The target is a bacterial DUF1492 domain-containing protein.

Target sequence: MASAKVLYNLEKTMNTYKELKKKLEMLSMSIIKIRPMDGNNNSKITILDKLLEMDDMLDGLDEKEEMLLRLVYLEGTTFEKASSTIGVSRATAFRMRDRAATKIYEMKGRIYVSMPGCV

Starting nanobody, numbered sequentially along the chain: QVQLQESGGGLVQAGGSLRLSCAASEHTLSIDIMGWFRQAPGKEREFVAAISVLRGSTYYADSVKGRFTISRDNAKRTQYLQMSSLKPEDTAVYYCAAGFSYKGFESPDGVNYWGQGTQVTVSS

Folding the sequences together gives this model.
């Protein structure tokens, strides 16, 4: 069972991902409207780098776990509808969310370079 | 909801080229991968090509590798399939496709949104 702290971290992480994707698209559209190809600045590069880092965390999940998180937190569907879409029970979907939240929490809370005996 | 609109299909002679376009109606926040499938008469829908939205990594079915190129303009929310050296065997309805995860996208079951399809006919 995932703690309230772990579940809060999941919600914050997915909200950040959502906001950064919105911002990247807006920056790309603004560049086209004002000066196409001339507005590729540090802000756009920094947002993309952070999105790729977060995308690597999502890639570390099982396929159905990732689909569940994208449906619920990015598309805004209910757990009932998301569980049906990915072919699991509602109870299983909540367990999958808890596992995914724990995996994301551990990925963000650990730096492998500080553990030289681990491979 | 994301709606996908294809364009660029038509009739072309063998050895010719076509470029397909697919535009999304709104933000692609949940979308991780986009691509193309095709369906010839009497056959099942099959994977053609895909591109990851953030990374830009490209993937191709063996039957089109070296002849087709997928690309994406994120600002326009549009992806393109440049088809060259076309063969009669490439004749099919081509469907734009979008998925929440690149894992399993090579199967139609991994696709979350479909376009309406555009006909490509390659005459000999």
């Amino acid at each position: 069972m995932a703690s309230a702290k772990v579940l809060y971290n999941l919600e914050k992480t997915m909200n950040t991902y959502k906001e950064l994707k919105k911002k990247l698209e807006m920056l790309s559209m603004s560049i086209i409207k004002i000066r196409p190809m001339d507005g590729n600045n540090n802000s756009k590069i920094t947002i993309l780098d952070k999105l790729l880092e977060m995308d690597d965390m999502l890639d570390g999940l099982d396929e159905k776990e990732e689909m569940l998180l994208r449906l619920v937190y990015l598309e805004g569907t209910t757990f009932e509808k998301a569980s049906s879409t990915i072919g699991v029970s509602r109870a299983t979907a909540f367990r999958m969310r808890d596992r995914a939240a724990t995996k994301i929490y551990e990925m963000k809370g650990r730096i492998y370079v500080s553990m030289p005996g681990c491979v | 909801q994301v709606q996908l609109q294809e364009s660029g299909g038509g009739l072309v002679q063998a050895g010719g080229s076509l470029r397909l376009s697919c535009a999304a109606s709104e933000h692609t926040l949940s979308i991780d991968i986009m691509g193309w499938f095709r369906q010839a008469p009497g056959k099942e829908r099959e994977f053609v090509a895909a591109i990851s939205v953030l990374r830009g990594s490209t993937y191709y079915a063996d039957s089109v590798k070296g002849r087709f190129t997928i690309s994406r303009d994120n600002a326009k929310r549009t992806q393109y399939l440049q088809m060259s050296s076309l063969k009669p065997e490439d004749t099919a309805v081509y469907y734009c496709a979008a998925g929440f995860s690149y894992k399993g996208f090579e199967s139609p079951d991994g696709v979350n949104y479909w376009g309406q399809g555009t006909q490509v006919t390659v005459s000999s």

All structures and effects on binding here are computed from a model of the interface, not measured.

## Mutant 1

Problem: Binder L54, in CDR2, packs against target L51 and D55. Evaluate the effect of L54→I on affinity.

Solution: Predicted affinity decreases. The model finds no reliable pose, so contacts offer no explanation.

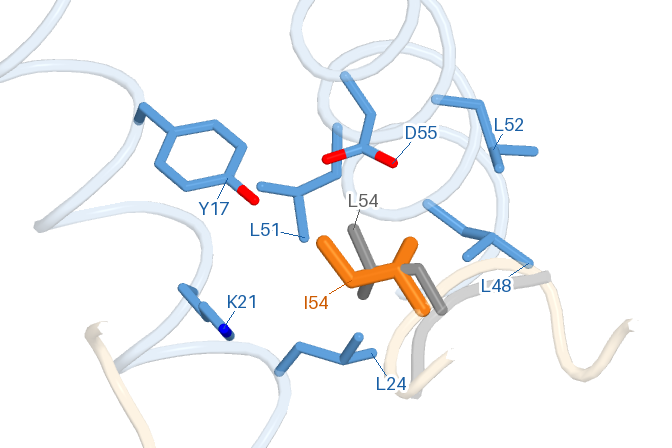
L54→I near target L51 and D55, with the old side chain gray, the new one orange and target residues blue. These views use one predicted model apiece and draw its polar contacts as dashes; the text follows the consensus of the predictions, so the two can differ.

## Mutant 2

Problem: CDR2's R55 touches target L52 and forms salt bridges with D56 and D59. Tighter or looser binding after R55→Y?

Solution: Much looser, by prediction, with placement uncertain. This acidic patch probably needs the positive charge that tyrosine lacks.

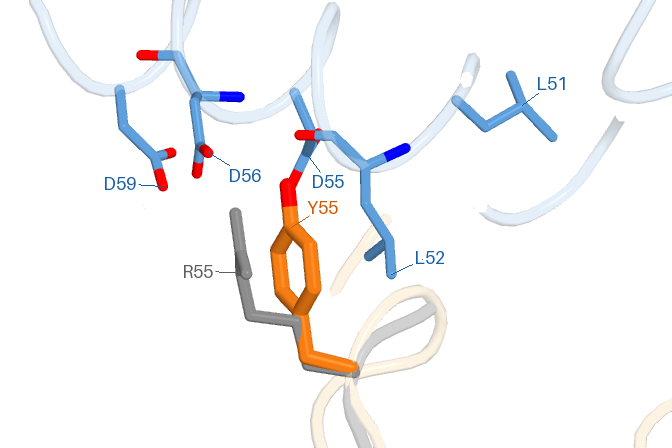
R55→Y overlaid near target L52, D56 and D59.

## Mutant 3

Problem: CDR1's L29 rests on target K21 and K22, its backbone hydrogen-bonding to K21. How does binding shift, if at all, with L29→V?

Solution: Predicted binding barely shifts, and L29 stays. Valine keeps the backbone bond and packs against target K18, K22 and L74, though binder S30 loses its bond to target R70. A smaller hydrophobic residue seems adequate.

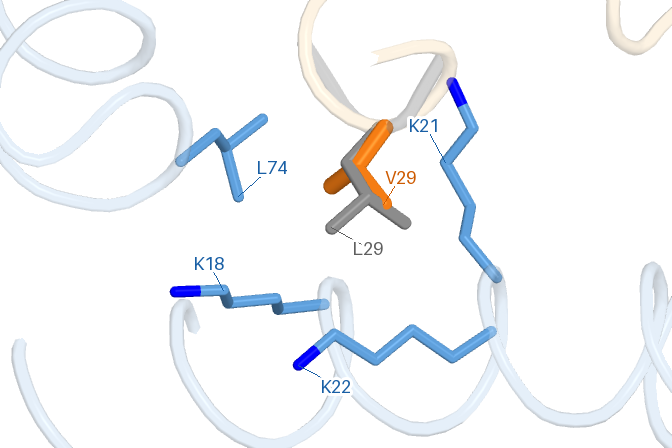
L29→V among target K18, K21, K22 and L74.

## Mutant 4

Problem: CDR3's N112 only grazes target M67. Evaluate the effect of N112→S.

Solution: Computed affinity falls sharply, leaving no dependable pose. So slight a contact cannot explain this; asparagine may support the loop's shape.

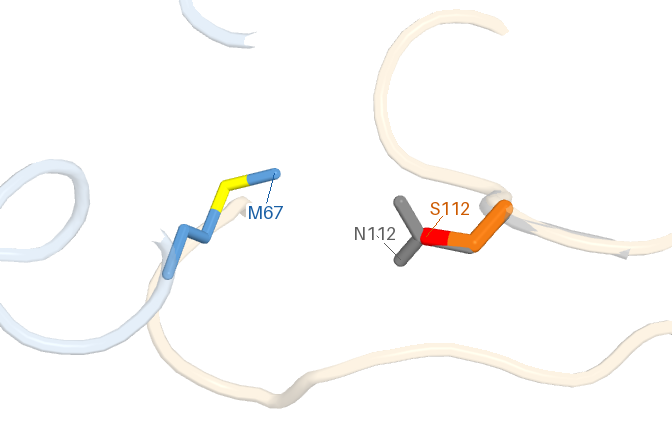
N112→S overlaid near target M67.

## Mutant 5

Problem: CDR1's S30 hydrogen-bonds to target E75 and, through its backbone, to R70. Tighter or looser after S30→G?

Solution: Much looser in the model, which cannot place the binder confidently. Losing the hydroxyl and adding flexibility may unsettle the loop in this setting.

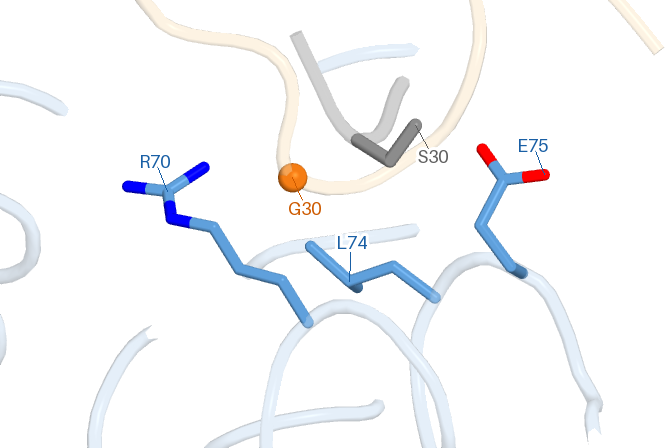
S30→G overlaid near target R70 and E75.

## Mutant 6

Problem: CDR3's S101 hydrogen-bonds to target E66, while binder G56 and P108 make no lasting contact. How does binding shift with G56→D/S101→R/P108→E?

Solution: Predicted binding shifts downward. Binder D56 pairs with target K44, R101 pairs with D59 and E66, and E108 stays free. However, the pose moves, costing binder L54 its packing on L51 and K103 its bond to the D59 backbone. These losses may outweigh the new salt bridges, but no single replacement can be blamed.

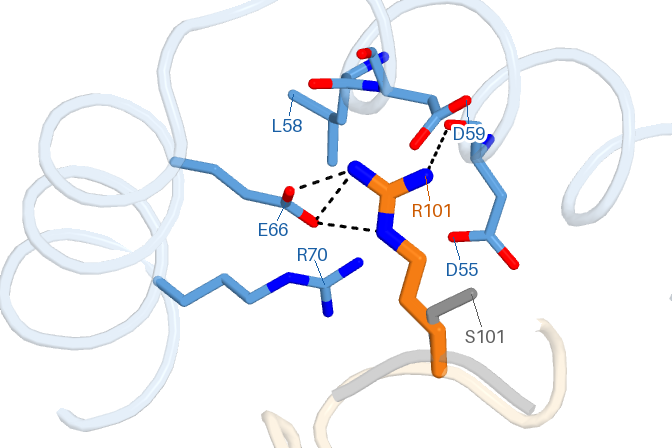
S101→R near target D59 and E66, with the old binder overlaid on the new pose.

## Mutant 7

Problem: CDR3's F100 packs against target R70 and L71, with a backbone bond to R70. Evaluate the effect of F100→W.

Solution: Modelled affinity decreases. Tryptophan keeps that bond and touches target M67, L71 and T85, but binder S30 loses its bond to R70. The larger ring may disturb its neighbors.

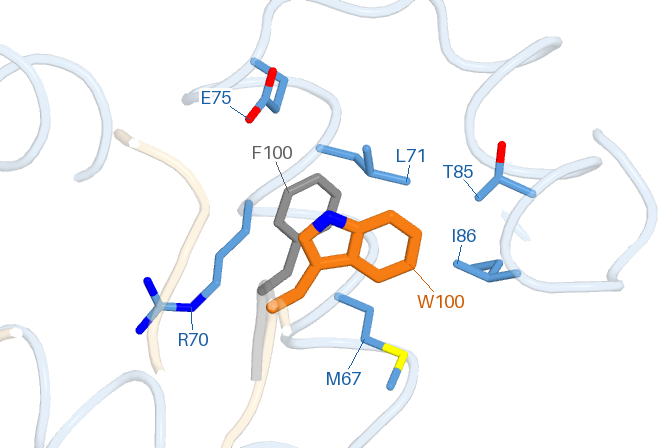
F100→W among target M67, R70, L71 and T85.

## Mutant 8

Problem: Binder S101 both touches and hydrogen-bonds to target E66. Tighter or looser after S101→H?

Solution: Looser, as predicted by the model. Histidine keeps both contacts, but binder K103 loses its salt bridge to E66 and its bond to the target L61 backbone. A bulky residue at 101 probably crowds this lysine.

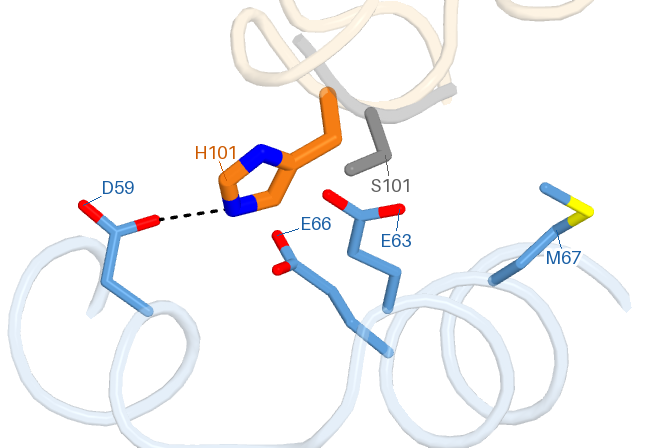
S101→H near target D59, E63 and E66.

## Mutant 9

Problem: Binder L29 lies against target K21 and K22. How does binding shift with L29→E?

Solution: It shifts far downward in the prediction, without a settled pose. Despite the lysines' positive charges, the site apparently favors nonpolar packing along their hydrocarbon stems.

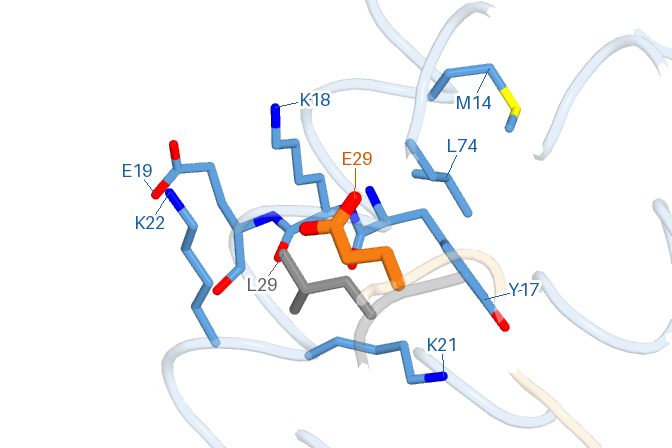
L29→E overlaid near target K18, K21 and K22.

## Mutant 10

Problem: In CDR1, the L29 and I31 backbones bond to target K21. CDR3's K103 pairs with target E66 and bonds to the D59 and L61 backbones. Evaluate L29→E/I31→E/K103→I.

Solution: Expected affinity drops steeply, and no reliable pose emerges. Isoleucine cannot make lysine's polar contacts, but L29→E is already damaging alone, so the other replacements' effects are unknown.

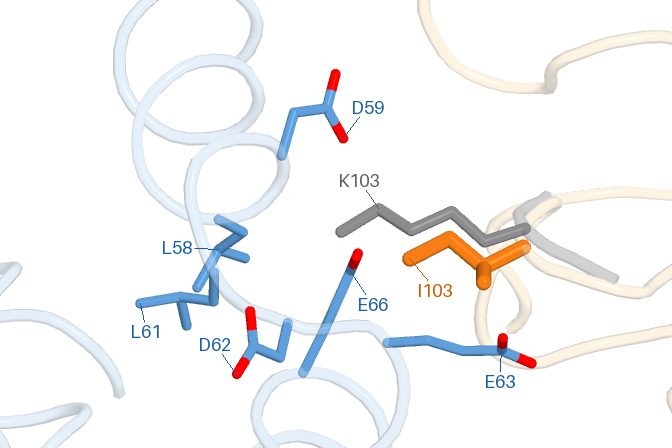
K103→I overlaid near target D59, L61 and E66.

## Mutant 11

Problem: Binder L29 packs along the side chains of target K21 and K22. Tighter or looser after L29→W?

Solution: Predicted binding is looser, and the pose is doubtful. Since valine is tolerated, tryptophan is probably too large.

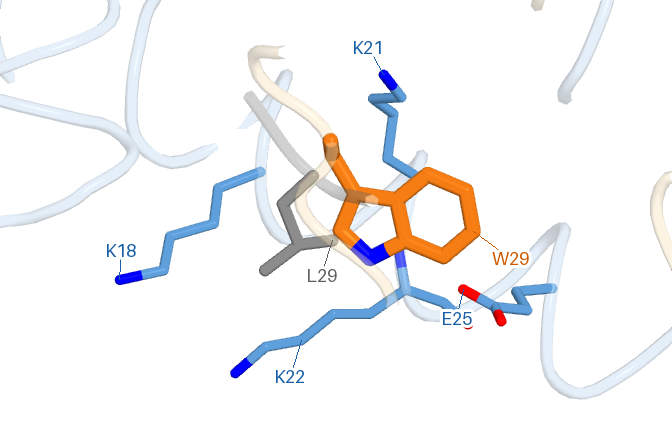
L29→W overlaid near target K18, K21 and K22.

## Mutant 12

Problem: Binder F100 contacts target R70 and L71, while S101 and K103 both engage target E66. How does binding shift with F100→I/S101→A/K103→I?

Solution: Computed binding shifts far downward, with no trustworthy placement. Removing both polar partners of E66 is a plausible cause, though the replacements cannot be separated.

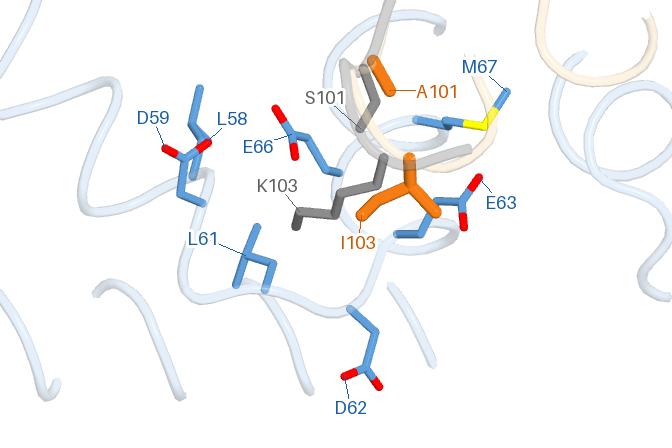
K103→I and S101→A overlaid near target D59, E63 and E66.

## Mutant 13

Problem: Binder S30 bonds to target R70 and E75; in CDR3, Y102 rests on target D59 and G104 brushes E63. Evaluate S30→G/Y102→I/G104→L.

Solution: There is no discernible effect on predicted affinity, so the starting design remains the best design so far. G30 bonds to R70 and E75 through its backbone, I102 makes no lasting contact, and L104 packs on target E63 and M67. Binder K103 gains a salt bridge to D59, while F100 and S101 lose their hydrogen bonds. The CDR3 replacements apparently offset the cost of S30→G.

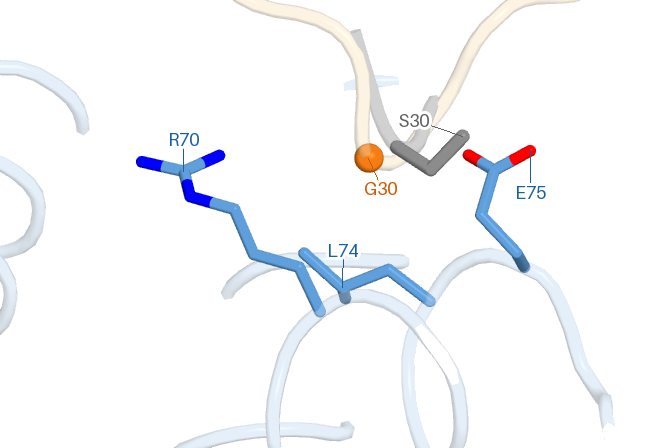
S30→G near target R70, L74 and E75.

## Mutant 14

Problem: CDR1's M34 has no stable target contact, binder L54 touches target L51 and D55, and F100 touches R70 and L71. Tighter or looser after M34→V/L54→I/F100→L?

Solution: Much tighter, by prediction, making this the best design so far. V34 stays off the target, I54 adds packing on target K21 and L52, and L100 adds M67 while keeping phenylalanine's contacts. Better nonpolar fit is a likely reason, but the credit belongs to the combination, since L54→I alone fares worse.

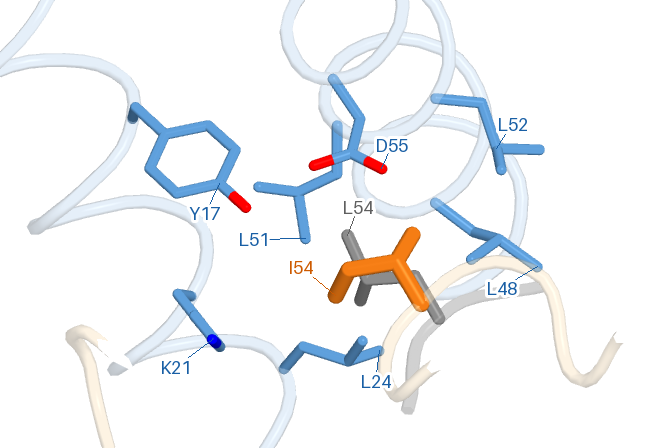
L54→I among target K21, L51, L52 and D55.

## Mutant 15

Problem: In mutant 14, CDR2's V53 lightly brushes target K21. How does binding shift with V53→D?

Solution: Modelled binding shifts upward, and the replacement is kept. Aspartate forms a salt bridge with K21, and framework R77 regains its original one with target E25. Unlike position 29, this position seems well placed to meet a lysine's charged tip.

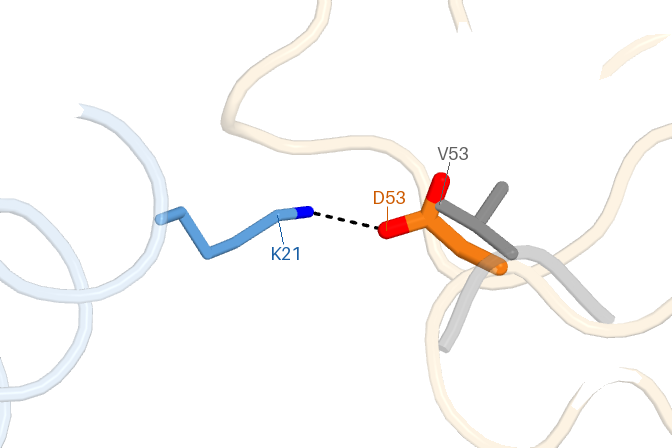
V53→D beside target K21.

## Mutant 16

Problem: In mutant 15, binder Y102 packs against target D59. Evaluate the effect of Y102→S.

Solution: Predicted affinity increases, and this replacement is also kept. Serine makes no lasting target contact, and binder R55 loses its salt bridge to D59, so the contacts do not explain the gain.

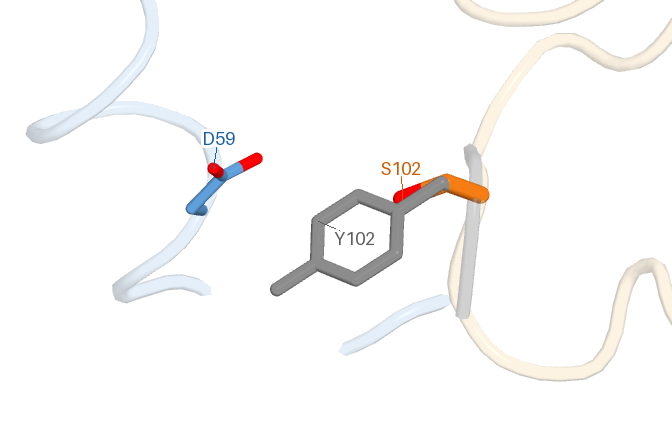
Y102→S near target D59.

## What the predictions favor

The best design overall carries M34→V/V53→D/L54→I/F100→L/Y102→S. It is predicted to bind far better than the start, with a confidently modelled interface.

Final sequence: QVQLQESGGGLVQAGGSLRLSCAASEHTLSIDIVGWFRQAPGKEREFVAAISDIRGSTYYADSVKGRFTISRDNAKRTQYLQMSSLKPEDTAVYYCAAGLSSKGFESPDGVNYWGQGTQVTVSS

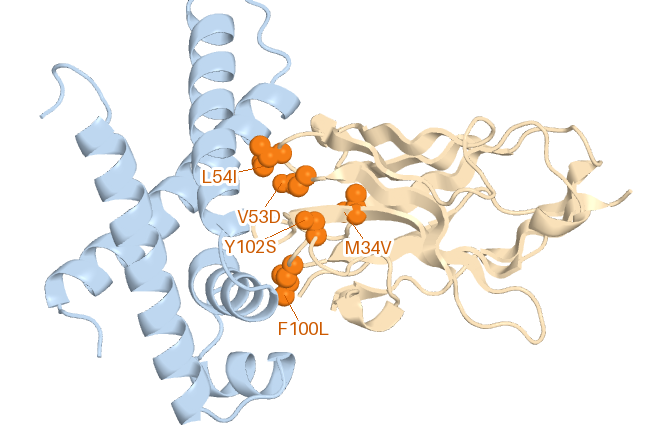
The final complex, with the target pale blue, the binder pale orange and the replaced side chains as orange spheres.

On this largely helical surface, the predictions favor moderately sized aliphatic residues: leucine or valine at binder 29 against target K18 and K22, and, in combination with V34, isoleucine at 54 against L51 and L52 and leucine at 100 against M67 and L71.

They also favor well-placed charges, with binder D53 meeting target K21, R55 meeting D56 and K103 meeting E66. Small polar side chains suit position 30, which bonds to target E75, and position 101, which bonds to E66. Position 102 needs no aromatic ring, and N112 is best retained despite its minimal contact.

The predictions disfavor tryptophan at 29 or 100, glutamate at 29, tyrosine at 55, histidine at 101, and stripping away both polar partners of target E66. Replacements at 30 and 54 should be judged in context, since they fare differently alone and in combination.